The target is D-Tyr-tRNAtyr deacylase from bacteria: MRAVIQRVAKAQVLVDGQVVSRISKGLLVLIGIGINDTIDTADYLVKKIVDLRIFEDSAGKMNLSIKDINGELLLVI

The starting binder is a nanobody, numbered sequentially along its chain: DVQLVESGGGLVQPGGSLRLSCAASGFTLSTYLIGWFRQAPGKEREFIGAIRESLDLRYYADSEQGRFTISRDNSKNTLYLQMNSLRPEDTAVYYCAKGHLYSIAPRYPENYNYWGQGTLVTVSS

Every structure and binding outcome here comes from computation, and none has been measured.

Is tyrosine in place of Leu55, in the binder's CDR2 loop, bad news for binding? No, good news: predicted binding rises. Leucine rests against the target's helical Lys47 and hydrogen-bonds through its backbone to target Lys67. Tyrosine keeps these contacts, reaches Asp43 and Val46 on the same helix as Lys47, and hydrogen-bonds to Asp43. A ring tipped with a hydroxyl plausibly suits this partly greasy, partly charged surface. This variant becomes the current lead.

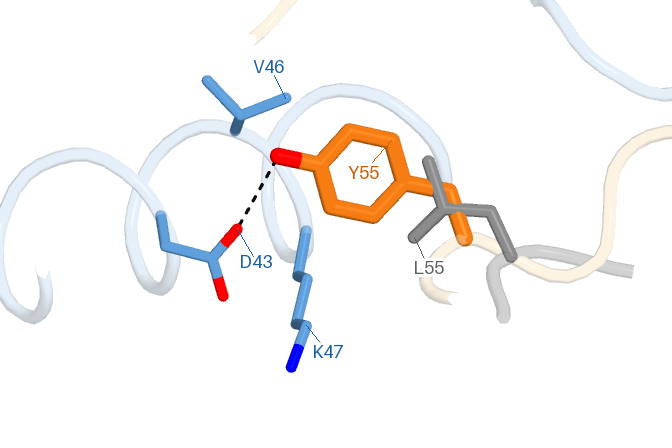
Tyrosine (orange) in place of Leu55 (gray), with target Asp43, Val46 and Lys47 in blue. Only one of the repeated predictions is pictured each time, with dashes for its possible hydrogen bonds; the description keeps to bonds found in a majority of the models.

Is a variant with phenylalanine in place of Tyr108, in CDR3, going to bind worse? No, about equally, by prediction. The ring still lies against target Arg22 and Ile23, and the lost hydrogen bond to target Ser24 seems to matter little. The current lead keeps tyrosine.

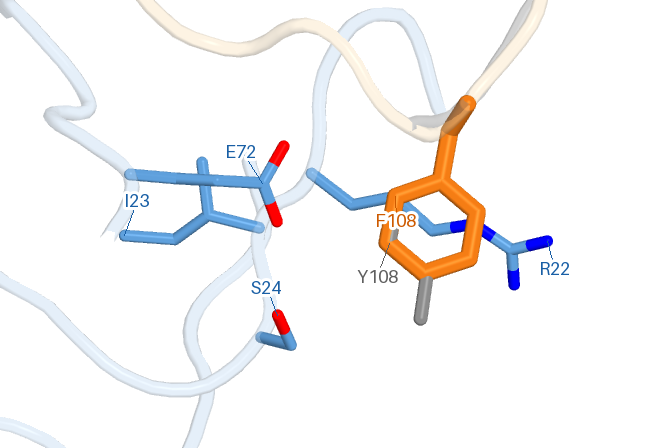
Phenylalanine in place of Tyr108, with target Arg22, Ile23, Ser24 and Glu72.

Imagine the current lead with phenylalanine in place of Leu101, in CDR3. How would its affinity compare? Predicted affinity is roughly unchanged. Leucine only grazes target Ile39, whereas phenylalanine settles against Ile39 and Asp43; elsewhere, binder Asn111 loses touch with target Ser21. More contact at one position need not improve the whole, and leucine stays.

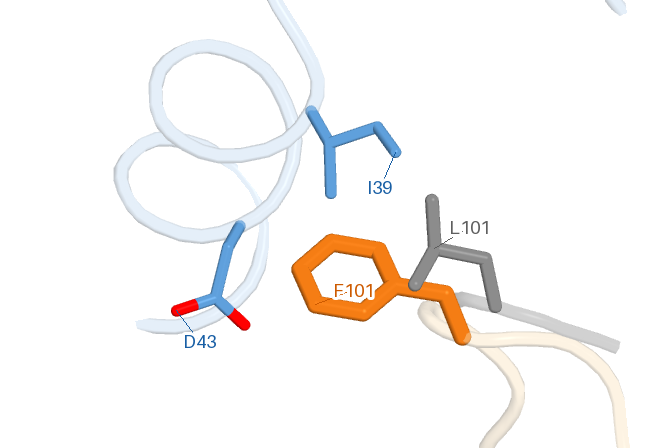
Phenylalanine in place of Leu101, with target Ile39 and Asp43.

Does valine in place of Ile104, also in CDR3, improve binding, or is it a liability? It improves predicted binding. Both residues lean on Leu73 in a target strand and hydrogen-bond to it backbone to backbone, but valine also meets the target's helical Val50. The smaller branched side chain may fit more easily between strand and helix. The mutation joins the current lead.

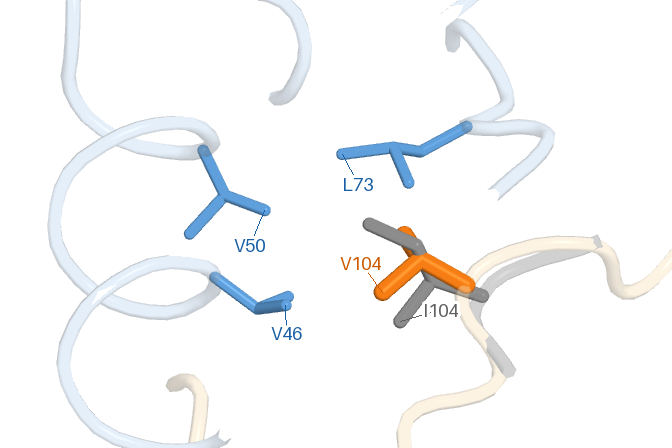
Valine in place of Ile104, with target Val46, Val50 and Leu73.

With leucine in place of Tyr102 and valine in place of Pro106, both in CDR3, does the nanobody bind less well than the current lead? No, it is predicted to bind better. Leucine keeps tyrosine's contacts with target Ala42, Asp43 and Leu75, but gives up Ile39 and Ile77, including a hydrogen bond to the Ile39 backbone. Valine stays against target Glu72 and adds a backbone hydrogen bond to it; unlike proline, it has an amide hydrogen to donate.

Nearby, binder Ala105 pairs its backbone with that of target Leu73, binder Tyr59 meets target Gly71, and binder Asn111 hydrogen-bonds to target Ser21, though binder Val104 leaves target Val50. Better pairing along the strand may explain the gain, but this step cannot divide the credit. Both mutations are carried forward.

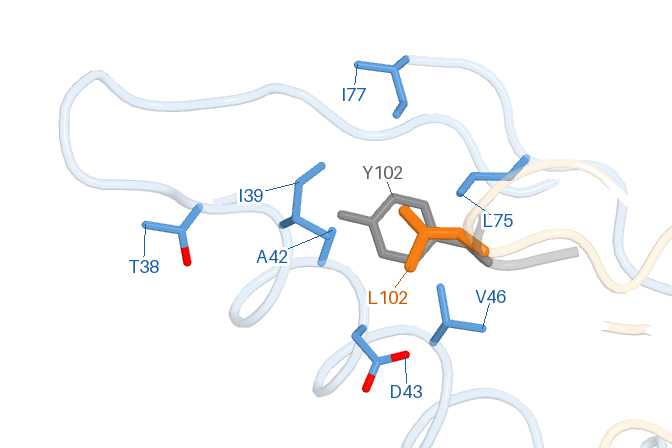
Leucine in place of Tyr102, with target Ile39, Ala42, Asp43, Leu75 and Ile77.

Does aspartate in place of the binder's Leu102 spell trouble? Yes, predicted binding suffers badly. Leucine's contacts with target Ala42, Asp43 and Leu75 disappear, and a negative charge now sits close to Asp43. Repulsion probably compounds the loss of nonpolar contact. Leucine remains.

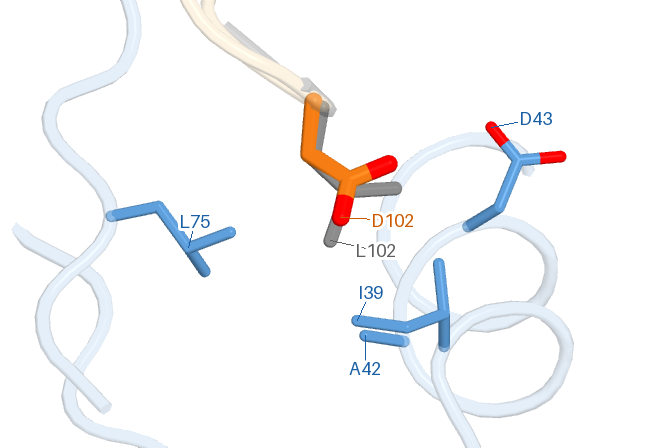
Aspartate in place of Leu102, with target Ile39, Ala42, Asp43 and Leu75.

Will the nanobody bind worse with tryptophan in place of Tyr108? No, it is expected to bind about equally. The larger ring covers target Arg22 and Ile23 and touches Ser24, without tyrosine's hydrogen bond. This site appears to accept various aromatic rings without rewarding extra size, and the current lead is unchanged.

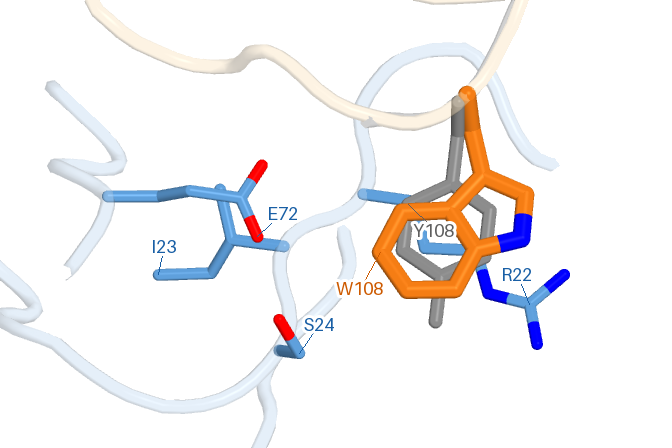
Tryptophan in place of Tyr108, with target Arg22, Ile23, Ser24 and Glu72.

Suppose the only difference is glutamine in place of Asp56, in CDR2. Where does affinity land? It is computed to be comparable. Either residue merely brushes target Lys67, which suggests that aspartate's negative charge gains little from that lysine. The mutation is not kept.

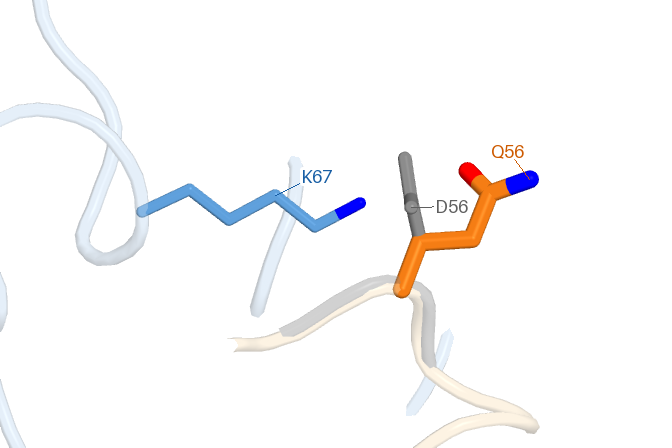
Glutamine in place of Asp56, with target Lys67.

Is glutamine in place of Leu57, next along CDR2, a help or a liability? A liability, according to the prediction. Glutamine still lies against target Lys67, but binder Arg52 loses its salt bridge to target Asp43, binder Tyr55 no longer nestles against that aspartate, and binder Tyr59 eases away from target Gly71. A flexible polar side chain may support the loop less well than leucine, which stays.

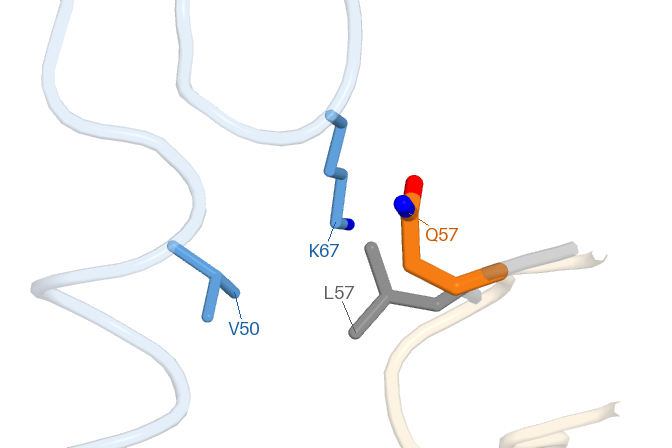
Glutamine in place of Leu57, with target Val50 and Lys67.

Does a variant with arginine in place of Tyr108 bind less well than the current lead? Yes, its modelled binding is weaker. Arginine still touches target Arg22, bringing positive charges together, and abandons target Ile23 and Ser24. Binder Glu110 also slips from target Val19, and binder Tyr59 loosens against target Gly71. Since the uncharged rings all serve here, repulsion and lost coverage are likely causes. Tyrosine is retained.

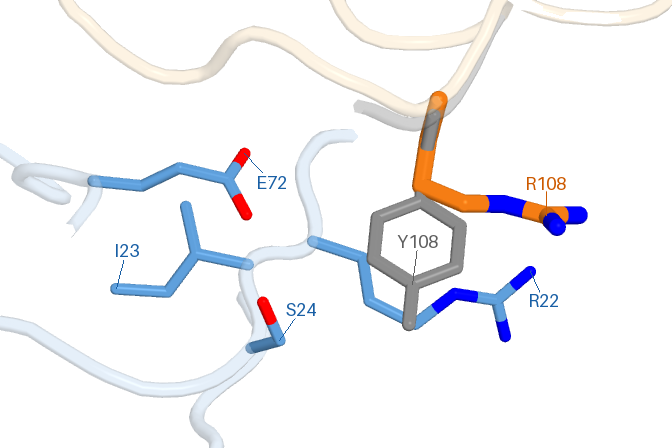
Arginine in place of Tyr108, with target Arg22, Ile23, Ser24 and Glu72.

Are arginine in place of Leu102 and tyrosine in place of Arg107, together in CDR3, bad news? Yes, predicted binding falls sharply. Arg102 keeps leucine's contacts with target Ala42, Asp43 and Leu75. Tyr107 preserves the backbone-mediated hydrogen bonds with target Asn70 and Glu72, but cannot form arginine's salt bridge to Glu72.

Elsewhere, binder Arg52 loses its bridge to target Asp43, binder Leu101 leaves target Ile39, and binder Ala105 unpairs from target Leu73. The cost could come from the missing salt bridges or from a long charged side chain in a partly nonpolar site. This step does not separate the mutations, and neither is kept.

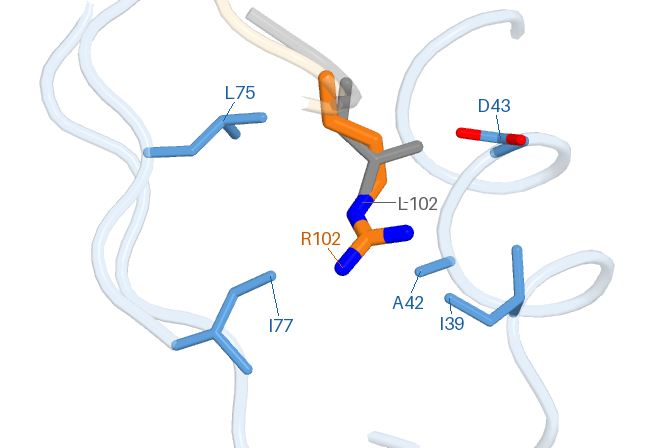
Arginine in place of Leu102, with target Ile39, Ala42, Asp43, Leu75 and Ile77.

Is tyrosine in place of Ser54, in CDR2, going to weaken binding? Yes, the prediction is worse. Serine hardly reaches target Lys47, while tyrosine lies against Asp43 and Lys47 and adds a backbone hydrogen bond to the lysine. These added contacts do not explain the decline. Serine stays.

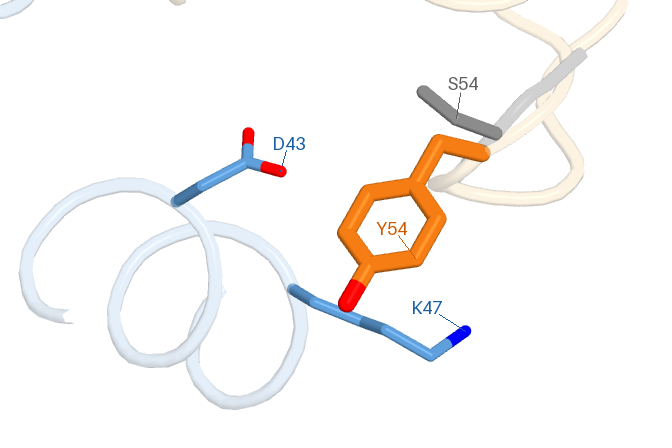
Tyrosine in place of Ser54, with target Asp43 and Lys47.

Picture the current lead with tyrosine in place of Leu57. How would affinity compare? It is predicted to be much the same. Position 57 trades its contact with target Lys67 for a hydrogen bond to the backbone of target Gly71. Binder Tyr59 shifts from that glycine to target Glu72, binder Arg107 loses its hydrogen bond to target Asn70, and the backbone of binder Asp56 gains one to Lys67. Gains and losses seem to cancel, and leucine is retained.

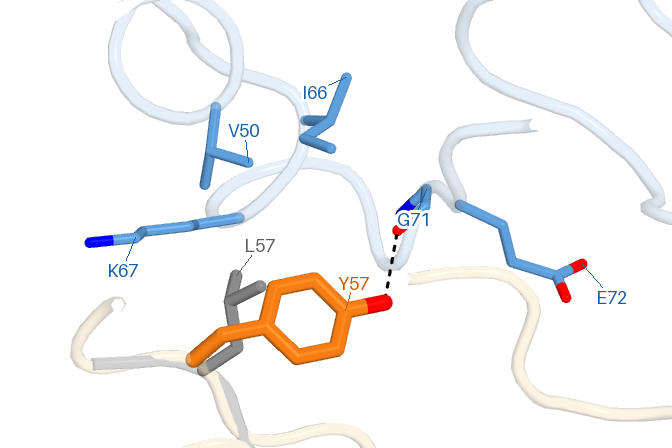
Tyrosine in place of Leu57, with target Lys67, Gly71 and Glu72.

Does glutamate in place of the binder's Val104 improve binding, or hinder it? It is a severe predicted liability. The contact and backbone pairing with target Leu73 survive, but binder Tyr59 loses its hold on target Asn70 and Gly71. Unlike valine or isoleucine, glutamate puts a charge on a greasy surface, where shedding water is probably costly. The current lead keeps valine.

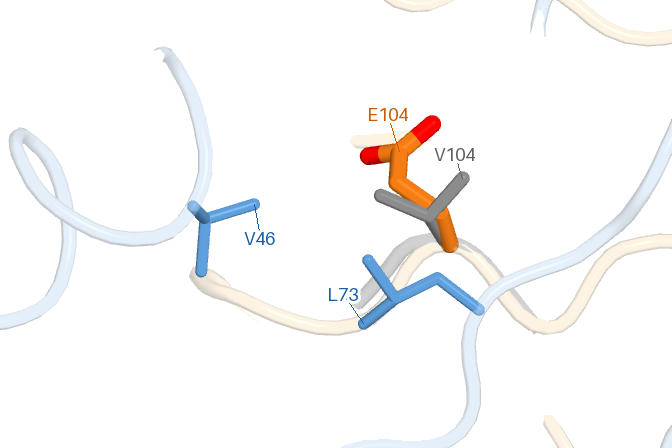
Glutamate in place of Val104, with target Val46 and Leu73.

With glycine in place of Asp56, does the nanobody bind less well? No, just as well in the prediction. Glycine, like aspartate, only skims target Lys67. As with glutamine, the side chain here appears to matter little, and aspartate remains.

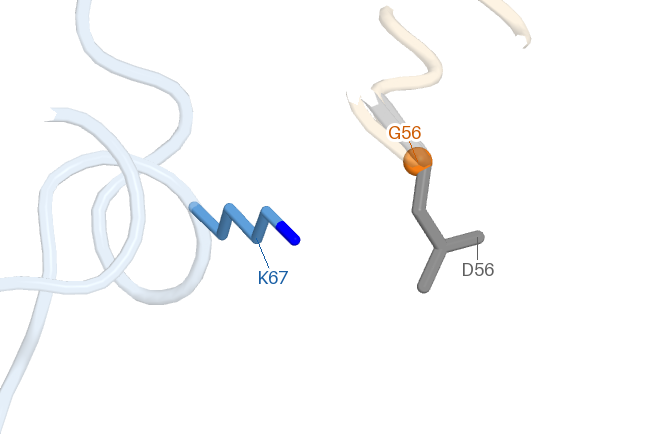
Glycine in place of Asp56, with target Lys67.

Is it bad news to combine leucine in place of Tyr55 with glycine in place of Asp56 in the binder? Yes, predicted binding suffers. Leucine touches target Lys47 and Val50 and keeps the backbone bond to Lys67, but loses tyrosine's contacts with Val46 and Asp43, hydrogen bond included. Glycine again scarcely meets Lys67. Because glycine alone is neutral, losing the tyrosine is the likely cause, in agreement with the first step. Neither mutation is adopted.

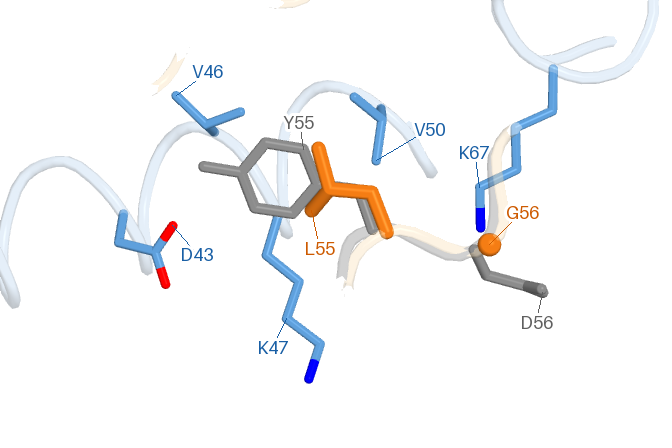
Leucine in place of Tyr55 and glycine in place of Asp56, with target Asp43, Val46, Lys47, Val50 and Lys67.

The best design overall carries tyrosine in place of Leu55, leucine in place of Tyr102, valine in place of Ile104 and valine in place of Pro106. It is predicted to bind far better than the start, with a confidently modelled interface.

Its sequence is: DVQLVESGGGLVQPGGSLRLSCAASGFTLSTYLIGWFRQAPGKEREFIGAIRESYDLRYYADSEQGRFTISRDNSKNTLYLQMNSLRPEDTAVYYCAKGHLLSVAVRYPENYNYWGQGTLVTVSS

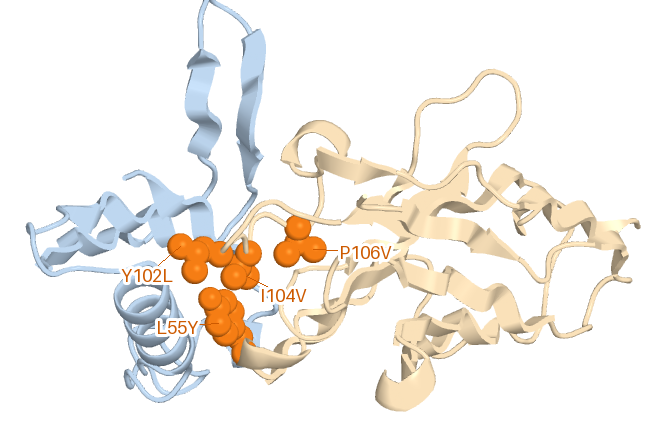
The whole final complex, with the target pale blue, the binder pale orange and the side chains that differ from the start as orange spheres.

So what does this target want from a binder? The predictions favor a CDR3 whose backbone, from position 104 to 106, hydrogen-bonds along the target strand at Glu72 and Leu73. They favor nonpolar side chains there too: valine at 104, and leucine at 102 together with valine at 106. Around this core, binder Arg107 and Glu110 form salt bridges with target Glu72 and Arg22, though neither is tested alone, and position 108 does best with an aromatic ring over target Arg22 and Ile23.

In CDR2, the predictions favor tyrosine at 55 against the target helix, and leucine or tyrosine at 57. Binder Arg52 bridges to target Asp43 and binder Tyr59 holds the target's Asn70 and Gly71 loop, while binder positions 56 and 101 tolerate the mutations tried. The predicted liabilities are acidic residues at 102 or 104, arginine at 108, glutamine at 57, tyrosine at 54, and arginine at 102 combined with tyrosine at 107.